# Minibinder design against small nuclear ribonucleoprotein G

Small nuclear ribonucleoprotein G is one of the Sm proteins that form a ring around spliceosomal small nuclear RNAs. The site addressed here combined a strand at the edge of its β-sheet, an adjoining short helix and a neighboring patch of nonpolar side chains.

Target sequence: MSNLKRPNKRHFSHHLLKLNGGRQVQGVLRGFDPFMNLVMDDCLEMASGGIQNTIGMVVIRGNSIIMLEALERV

Starting binder, 88 residues: PLRMRKVDPEEIDVDKLKMAVTYEYEEGGKEYWAMLLISDNKVYLYDSKDGELYEVDVTEEQLEELREAMKEGAEEAFELFFELQEEN

This is the structural model for those sequences.
């Protein structure tokens, strides 16, 4: 009996990061390095007024993070 | 005192990571920072003083209290965490 799995059509989990200096980044968290830096992918920088700047893949120092939370849209 | 065990950062399930907050502190004239994280209903603590990540053994009630405190911010979350650590 075969167990056919449908492809997952939902996008990866996204996280919102509030950083020092009032900056915000949204993207896909890939992991932490041994110094607790965060590796983020598909990132957008959220500017005031709703303007988004695409910044791609970044490494974020853990101590620059005020808050991280999961985005619950999926 | 809360029981803790040293873990590697790879043990954090990033797909189930719900929240994290950081707290900066000073000791002996030197600056340090710490991070509390909740992933997969587990609590993790990183402390830059020793450079180690720990899984913190908490009850379900303590987990919910920490979750609510983290929604308020790092100050409330770490204040609660220190209170839990100081139980006699």
């Amino acid at each position: 009996m075969s167990n056919l799995k449908r492809p997952n059509k939902r996008h990866f989990s996204h996280h919102l990061l509030k950083l020092n200096g009032g900056r915000q980044v949204q993207g896909v968290l890939r992991g932490f390095d041994p110094f607790m830096n965060l590796v983020m992918d598909d990132c957008l920088e959220m500017a005031s007024g709703g303007i988004q700047n695409t910044i791609g893949m970044v490494v974020i120092r853990g101590n620059s993070i005020i808050m991280l939370e999961a985005l619950e849209r999926v | 005192p809360l029981r803790m065990r040293k873990v590697d950062p790879e043990e954090i399930d990033v797909d189930k990571l719900k929240m994290a907050v950081t707290y900066e502190y000073e000791e002996g004239g030197k600056e340090y920072w710490a991070m509390l994280l909740i992933s997969d209903n587990k609590v993790y603590l990183y402390d830059s003083k020793d450079g180690e990540l720990y899984e913190v053994d908490v009850t379900e009630e303590q987990l919910e209290e920490l979750r609510e405190a983290m929604k308020e911010g790092a100050e409330e979350a770490f204040e609660l965490f220190f209170e839990l650590q100081e139980e006699n």

The binder's second strand initially paired with target Leu68 and Ala70, while a loop and the following strands covered target Phe32 and Met36. Nothing was measured in a lab: every structure and every effect was computed. Each mutant was compared with the baseline, the best design up to that point, and all replacements were in the binder.

## 1. p.Ile12Met + p.Met19Ile + p.Val21Ala

This mutant came out behind in the prediction and could not be placed reliably on the target. Binder Ile12, in the loop, had rested on target Phe32. On the second strand, Val21 had covered target Met67, while Met19 only grazed target Leu68. Alanine may have offered too little nonpolar surface, but the replacements were not separated.

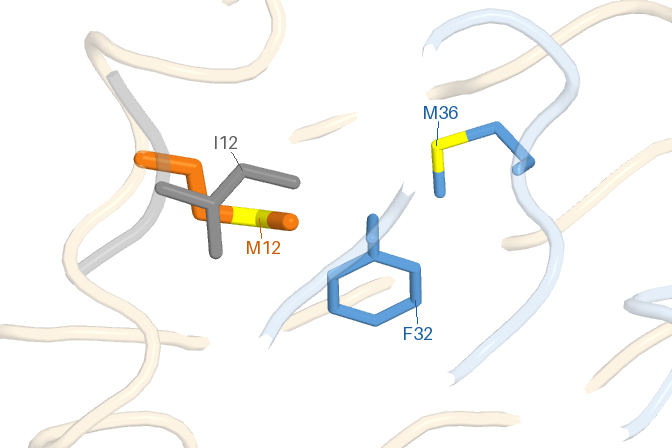
Replacement p.Ile12Met near target Phe32 and Met36, with the old side chain gray, the new one orange and target residues blue. These views use one predicted model apiece and draw its polar contacts as dashes; the text follows the consensus of the predictions, so the two can differ.

## 2. p.Leu17Val + p.Lys18Ile + p.Thr22Val + p.Trp33Tyr

Together these were predicted to stabilize the complex, and the mutant became the baseline. Binder Val17 kept the backbone hydrogen bond to target His15 and the packing on Phe32, trading target Leu68 for Leu29. Ile18 stayed paired with target Ala70. Val22 gave up threonine's hydrogen bond to target Ile65 but paired with the Ile66 backbone. On the third strand, Tyr33 still lay against target Gly62 and Asn63 and added a hydrogen bond to the Phe35 backbone. Valine and isoleucine favor β-strands, which may have helped, though no replacement could be credited alone.

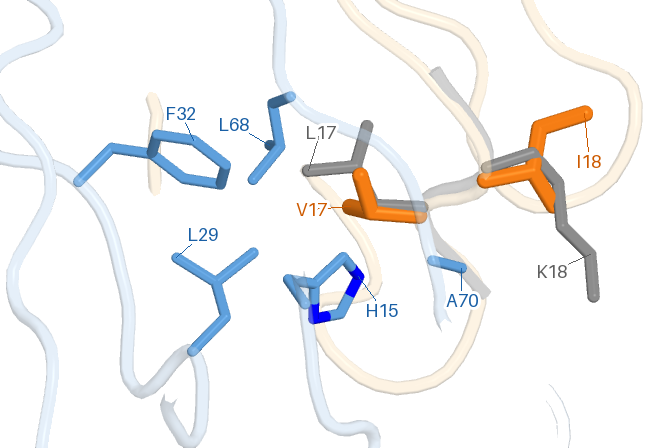
Replacements p.Leu17Val and p.Lys18Ile with target His15, Leu29, Phe32, Leu68 and Ala70.

## 3. p.Ala20Ser + p.Val22Thr + p.Tyr33Phe + p.Glu65Leu

The result was expected to be a weaker binder. Binder Ser20 and Thr22 preserved the strand pairing but lost packing on target Leu68 and Ile65, respectively, although Thr22 bonded to the Ile65 backbone. Phe33, lacking a hydroxyl, lost the bond to target Phe35. Binder position 65, in a helix, made no lasting contact either way. Polar groups probably suited this nonpolar strand surface poorly.

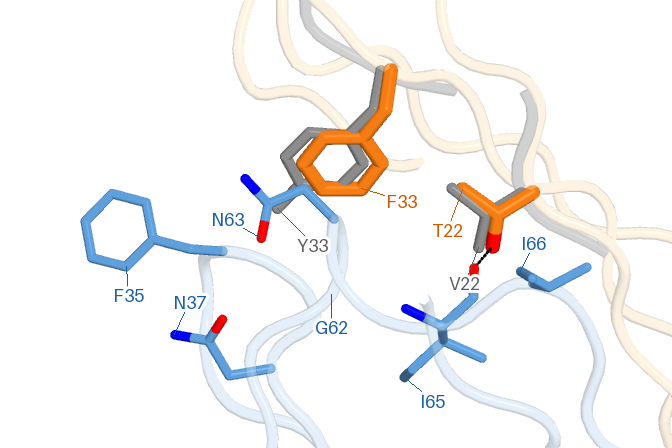
Replacements p.Tyr33Phe and p.Val22Thr with target Phe35, Asn37, Gly62, Asn63, Ile65 and Ile66.

## 4. p.Met35His

This single replacement was predicted to destabilize the complex greatly. On the binder's third strand, histidine still touched target Met36 as methionine had, but binder Pro9 lost its contact with that residue. A rigid, polar ring plausibly fitted the nonpolar cluster less well than a flexible chain.

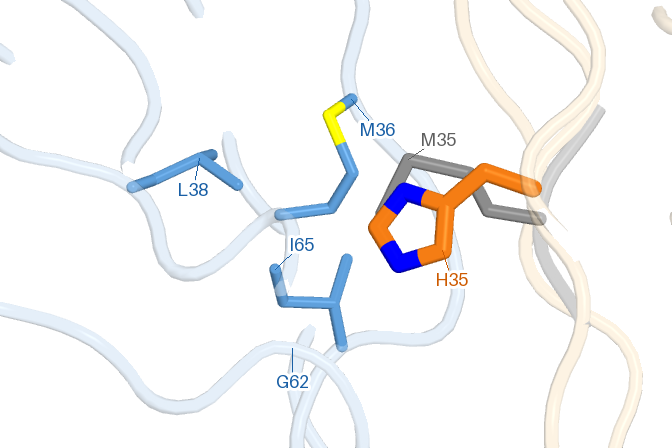
Replacement p.Met35His with target Met36, Leu38, Gly62 and Ile65.

## 5. p.Gly51Glu

The prediction was essentially unchanged, so the baseline stood. Gly51, on the binder's fifth strand, had only brushed target Pro34. Glutamate lay against target Phe35, and binder Tyr46 gained a hydrogen bond to that residue's backbone. These added contacts brought no clear benefit.

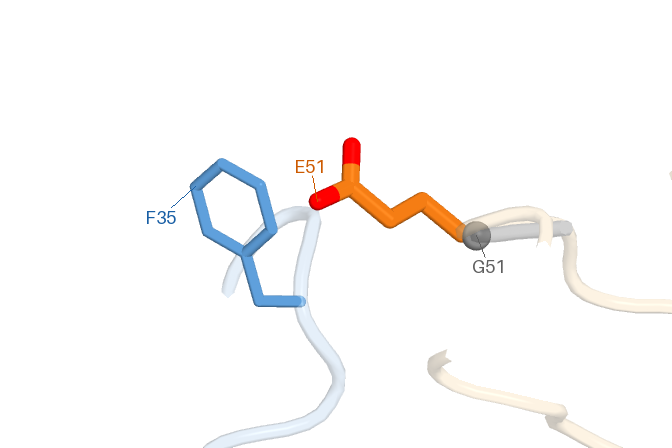
Replacement p.Gly51Glu beside target Phe35.

## 6. p.Ile12Leu + p.Ala20Leu + p.Glu24Lys + p.Leu53Met

This combination came out level in the prediction and was not kept. Binder Leu12 held target Phe32 but let go of Met36. Leu20 and Met53 retained their predecessors' contacts with target Leu68 and Met36, respectively. Lys24 formed hydrogen bonds to target Asn20 and Asn63, which glutamate had scarcely reached. Gains and losses may have canceled.

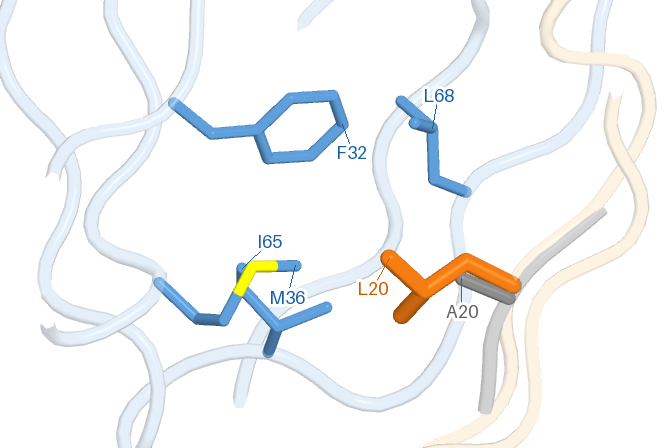
Replacement p.Ala20Leu with target Phe32, Met36, Ile65 and Leu68.

## 7. p.Lys16Gly + p.Val17Leu + p.Val21Gly + p.Leu53Ile

A much weaker binder was expected, and no dependable binding mode emerged. Binder Lys16 had made no stable contact, whereas Val17 had covered target Leu29 and Phe32, Val21 target Met67, and Leu53 target Met36. Leucine at 17 had been accommodated in the starting design. Glycine at 21 was a likelier cause, since it removes a side chain and favors strands poorly.

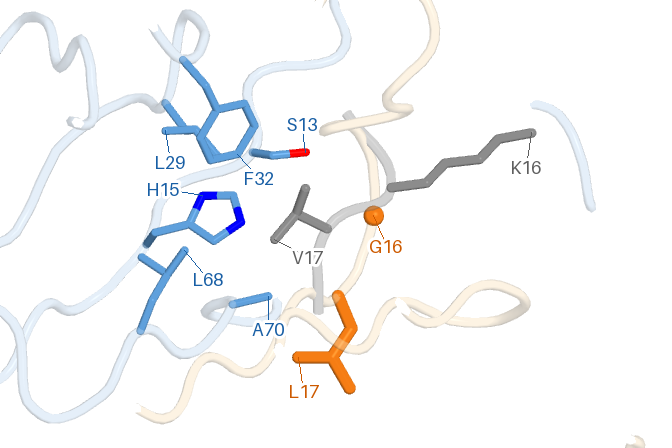
Replacements p.Val17Leu and p.Lys16Gly overlaid on the baseline pose, with target Ser13, His15, Leu29, Phe32, Leu68 and Ala70.

## 8. p.Pro9Phe + p.Val22Trp + p.Leu37Phe

The mutant fell far behind in the prediction, with its position on the target uncertain. Binder Pro9 had sat against target Phe32 and Met36, Val22 against target Ile65, and Leu37 against target Phe32. Large aromatic rings probably overfilled spaces suited to compact side chains.

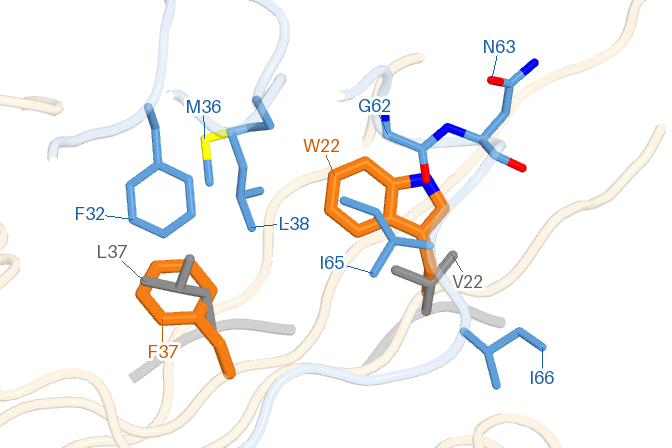
Replacements p.Val22Trp and p.Leu37Phe with target Phe32, Met36, Leu38, Gly62, Asn63, Ile65 and Ile66.

## 9. p.Ser39Ala

Predicted stability stayed about the same, and the baseline was retained. Neither serine nor alanine at this third-strand binder position made a persistent target contact, so the hydroxyl appeared dispensable.

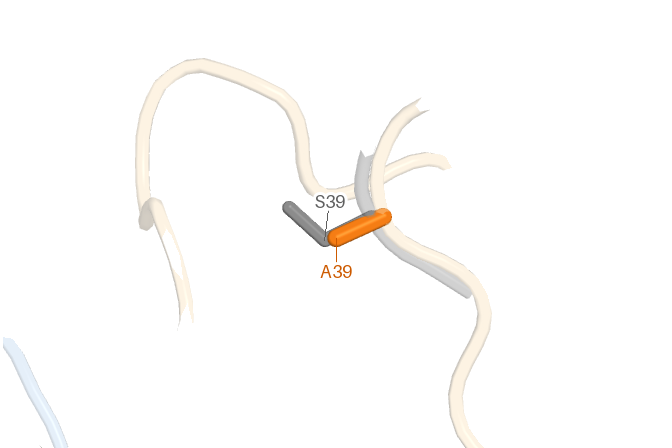
Replacement p.Ser39Ala, with no target residue near enough to show.

## 10. p.Ile18Trp + p.Met19Tyr + p.Tyr46Ile

These replacements were predicted to destabilize the complex. Binder Trp18 reached target Phe12, and Tyr19 packed against target Met67 and Glu69. On the fourth strand, Ile46 kept target Met36 but exchanged Phe35 for Phe32. Meanwhile, binder Pro9 and Ile12 lost target Met36, and Val17 lost target Phe32. The new aromatic contacts apparently did not make up for looser loop packing.

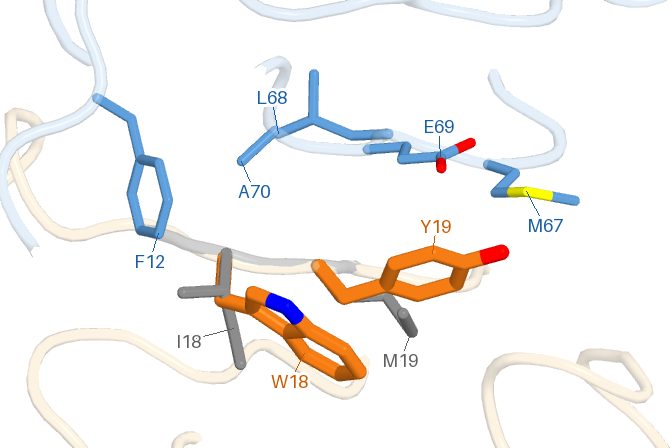
Replacements p.Ile18Trp and p.Met19Tyr with target Phe12, Met67, Leu68, Glu69 and Ala70.

## 11. p.Glu24Lys

On its own, this replacement came out ahead in the prediction and entered the baseline. Glutamate on the binder's second strand had hardly met target Asn20 and Asn63. Lysine hydrogen-bonded to Asn20 and the Asn63 backbone, and also lay along Asn63. Its amino group can donate hydrogen bonds to carbonyl oxygens, as a carboxylate cannot, which likely explained the gain. The other replacements in mutant 6 had apparently masked this benefit.

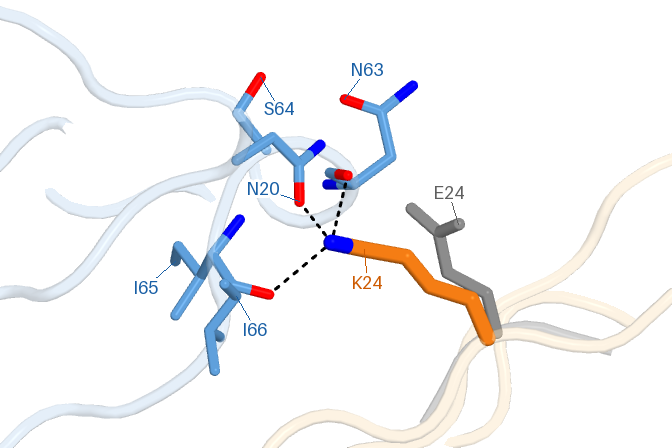
Replacement p.Glu24Lys with target Asn20, Asn63, Ser64, Ile65 and Ile66.

## 12. p.Ile18Lys + p.Lys24Glu + p.Tyr33Trp + p.Leu37Phe

Severe destabilization was predicted, without a trustworthy arrangement of the chains. Binder positions 18, 24 and 33 reverted to their starting residues, removing side chains that had packed on target Phe12 and bonded to target Asn20, Asn63 and Phe35. Phenylalanine at binder position 37, also present in mutant 8, may again have crowded target Phe32.

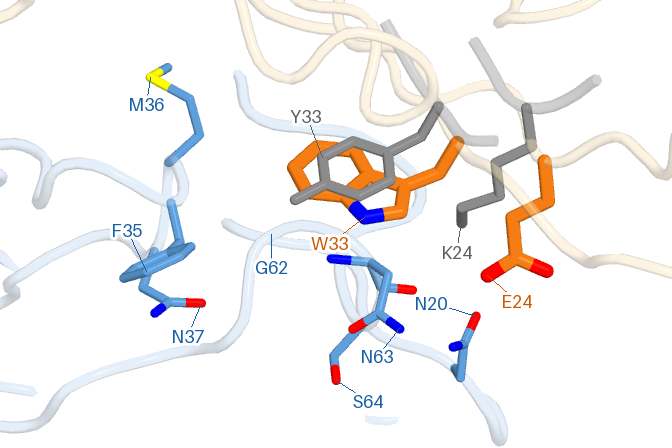
Replacements p.Tyr33Trp and p.Lys24Glu with target Asn20, Phe35, Met36, Asn37, Gly62, Asn63 and Ser64.

## 13. p.Val17Asn + p.Val22Tyr + p.Tyr46Met

This mutant was expected to bind far more weakly and had no well-defined placement. Asparagine put a polar amide where binder Val17 had covered target Leu29 and Phe32. Tyrosine added bulk where Val22 had met target Ile65, and methionine replaced the ring lying against target Phe35 and Met36. Any of these could have contributed.

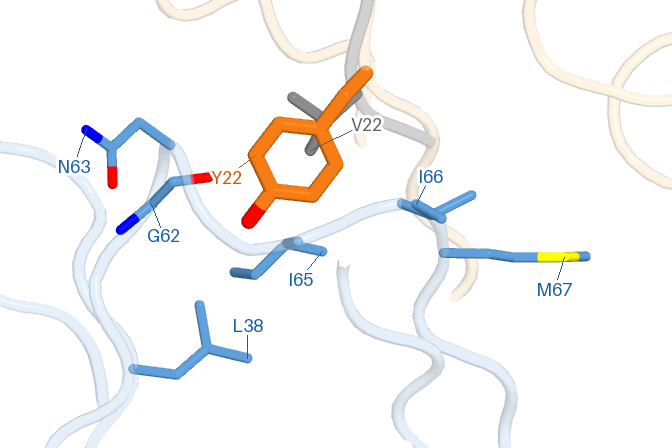
Replacement p.Val22Tyr overlaid on the baseline pose, with target Leu38, Gly62, Asn63, Ile65, Ile66 and Met67.

## 14. p.Lys24Arg + p.Met35Gln + p.Leu37Arg

The prediction put this mutant far behind and left its docking unresolved. Arginine preserved the charge of binder Lys24. However, Met35 and Leu37 had covered target Met36 and Phe32, and burying an amide and a charge there was probably costly. Arginine at 24 could not be judged separately.

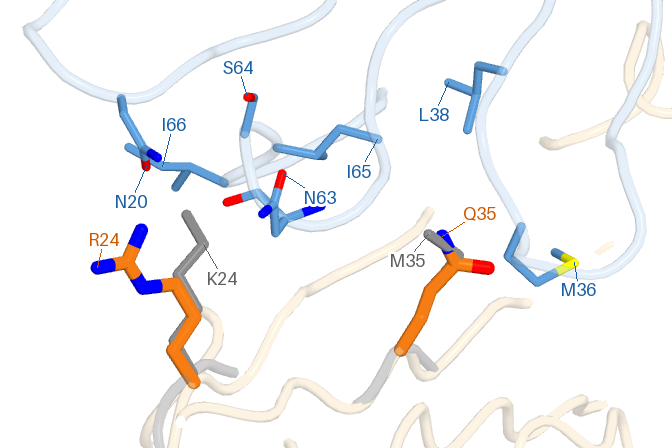
Replacements p.Lys24Arg and p.Met35Gln overlaid on the baseline pose, with target Asn20, Met36, Leu38, Asn63, Ser64, Ile65 and Ile66.

## 15. p.Val17Leu + p.Val21Gly + p.Lys24Glu

A large loss of stability was predicted, again with no reliable pose. The mutant repeated the replacements at binder positions 17 and 21 from mutant 7 and removed the lysine bonded to target Asn20 and Asn63. Val21 only skimmed target Ile66 and Met67 in this baseline, so its value may have lain partly in holding the strand's shape.

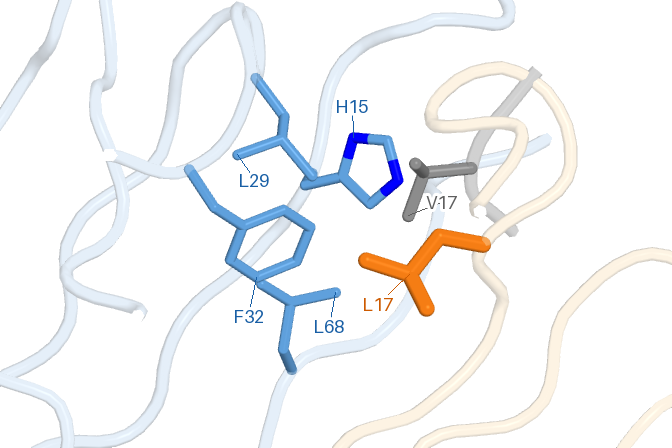
Replacement p.Val17Leu with target His15, Leu29, Phe32 and Leu68.

## 16. p.Asp15Gln + p.Met19Ile + p.Ala20Met

The mutant was expected to be a stronger binder and became the baseline. In the binder loop, Gln15 kept the backbone pairing with target Phe12 and added a hydrogen bond and packing with target His11. Met20 extended beyond target Leu68, alanine's partner, to Leu38 and Ile65, plausibly filling spare nonpolar space. Ile19 gave up methionine's packing on target Met67. Elsewhere, binder Val22 and Met35 gained packing on target Ile66 and Gly62, respectively, while Tyr46 lost it on target Phe35. The credit belonged to the set as a whole.

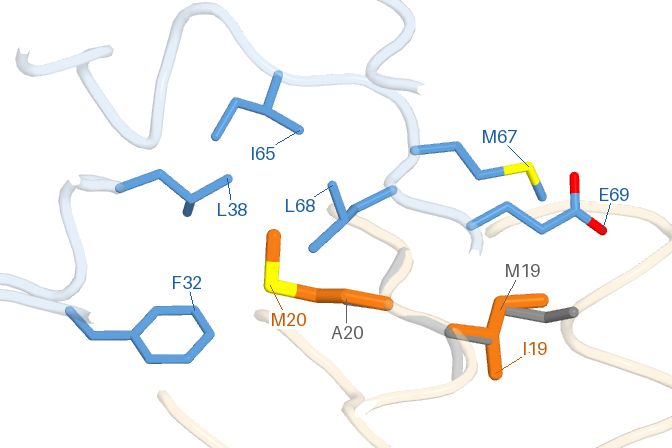
Replacements p.Ala20Met and p.Met19Ile with target Phe32, Leu38, Ile65, Met67, Leu68 and Glu69.

## 17. p.Met35His

In the new background, this replacement came out behind in the prediction, though less sharply than in mutant 4. Histidine kept target Met36 but lost Gly62. Binder Gln15 also lost its hydrogen bond to target His11, and Val22 its packing on target Ile66, although Tyr46 regained target Phe35. Both results suggested a preference for a flexible, nonpolar side chain here.

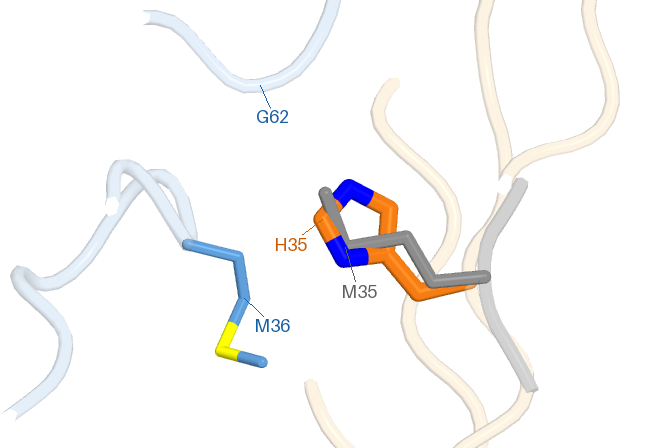
Replacement p.Met35His with target Met36 and Gly62.

## 18. p.Val14Ala + p.Val21Ser + p.Leu53Phe + p.Met70Arg

These were predicted to destabilize the complex heavily, leaving the interface undetermined. Binder Val14 had covered target Leu29 and Arg30, and Val21 target Met67, so smaller residues probably sacrificed packing. Phenylalanine added bulk where Leu53 had met target Met36, and arginine put a charge in the binder helix near target Met67. Their separate effects were unknown.

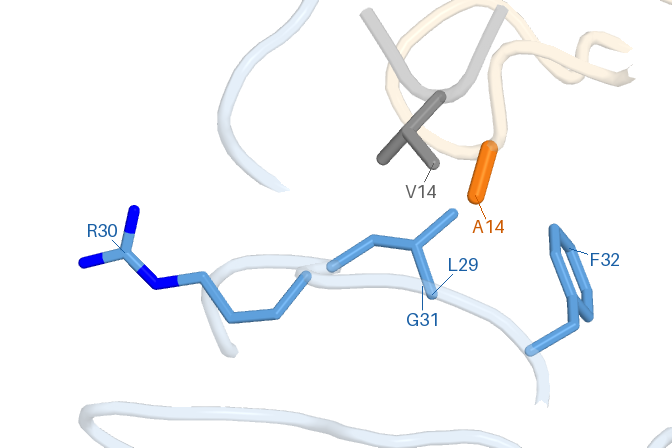
Replacement p.Val14Ala overlaid on the baseline pose, with target Leu29, Arg30, Gly31 and Phe32.

## 19. p.Ile12Pro + p.Ile18Ala + p.Met20Phe + p.Gly73Ala

Much weaker binding was expected, and the mutant found no convincing position. Proline may have distorted the loop where binder Ile12 had covered target Phe32 and Met36. Alanine removed the bulk that Ile18 had laid against target Phe12. A rigid ring may not have fitted where Met20 had reached target Leu38, Ile65 and Leu68. Binder Gly73 had been only marginally in contact with target Met67.

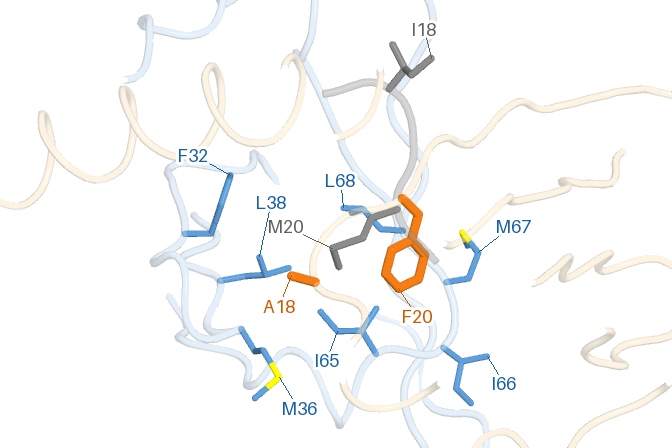
Replacements p.Met20Phe and p.Ile18Ala with target Phe32, Met36, Leu38, Ile65, Ile66, Met67 and Leu68.

## The resulting design

Mutant 16 was the best overall and carried forward the replacements from mutants 2 and 11. It came out far ahead of the starting design in the prediction, with a confidently modelled interface.

Final sequence: PLRMRKVDPEEIDVQKVIIMVVYKYEEGGKEYYAMLLISDNKVYLYDSKDGELYEVDVTEEQLEELREAMKEGAEEAFELFFELQEEN

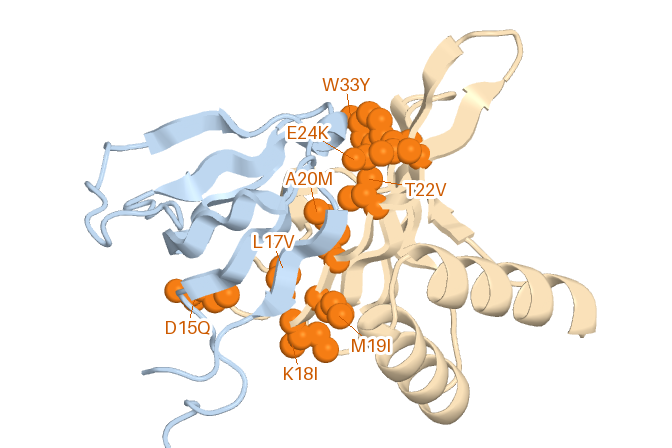
The whole final complex, with the target pale blue, the binder pale orange and side chains that differ from the start as orange spheres.

## What the target wanted from a binder

The predictions favored a binder strand paired through positions 18, 20 and 22 with target Ala70, Leu68 and Ile66. Its preferred side chains were nonpolar: isoleucine at 18, flexible methionine at 20 reaching target Leu38, and compact valines at 21 and 22.

They also favored nonpolar cover for target Leu29, Phe32 and Met36, supplied by binder Pro9, Ile12, Val14, Val17, Met35, Leu37, Tyr46 and Leu53. Around this core, hydrogen bonds ran from binder Lys24 to target Asn20, Asn63 and Ile65, from Tyr33 and Tyr46 to the target Phe35 backbone, and from Gln15 to target His11.

Single replacements gave the firmest guidance: lysine over glutamate at binder position 24, and methionine over histidine at 35. Combined replacements suggested avoiding glycine, alanine or serine at 21, aromatic rings at 20, 22 or 37, and polar side chains against the nonpolar patch. Added contacts at the rim were not favored when the packing on target Phe32 and Met36 loosened with them.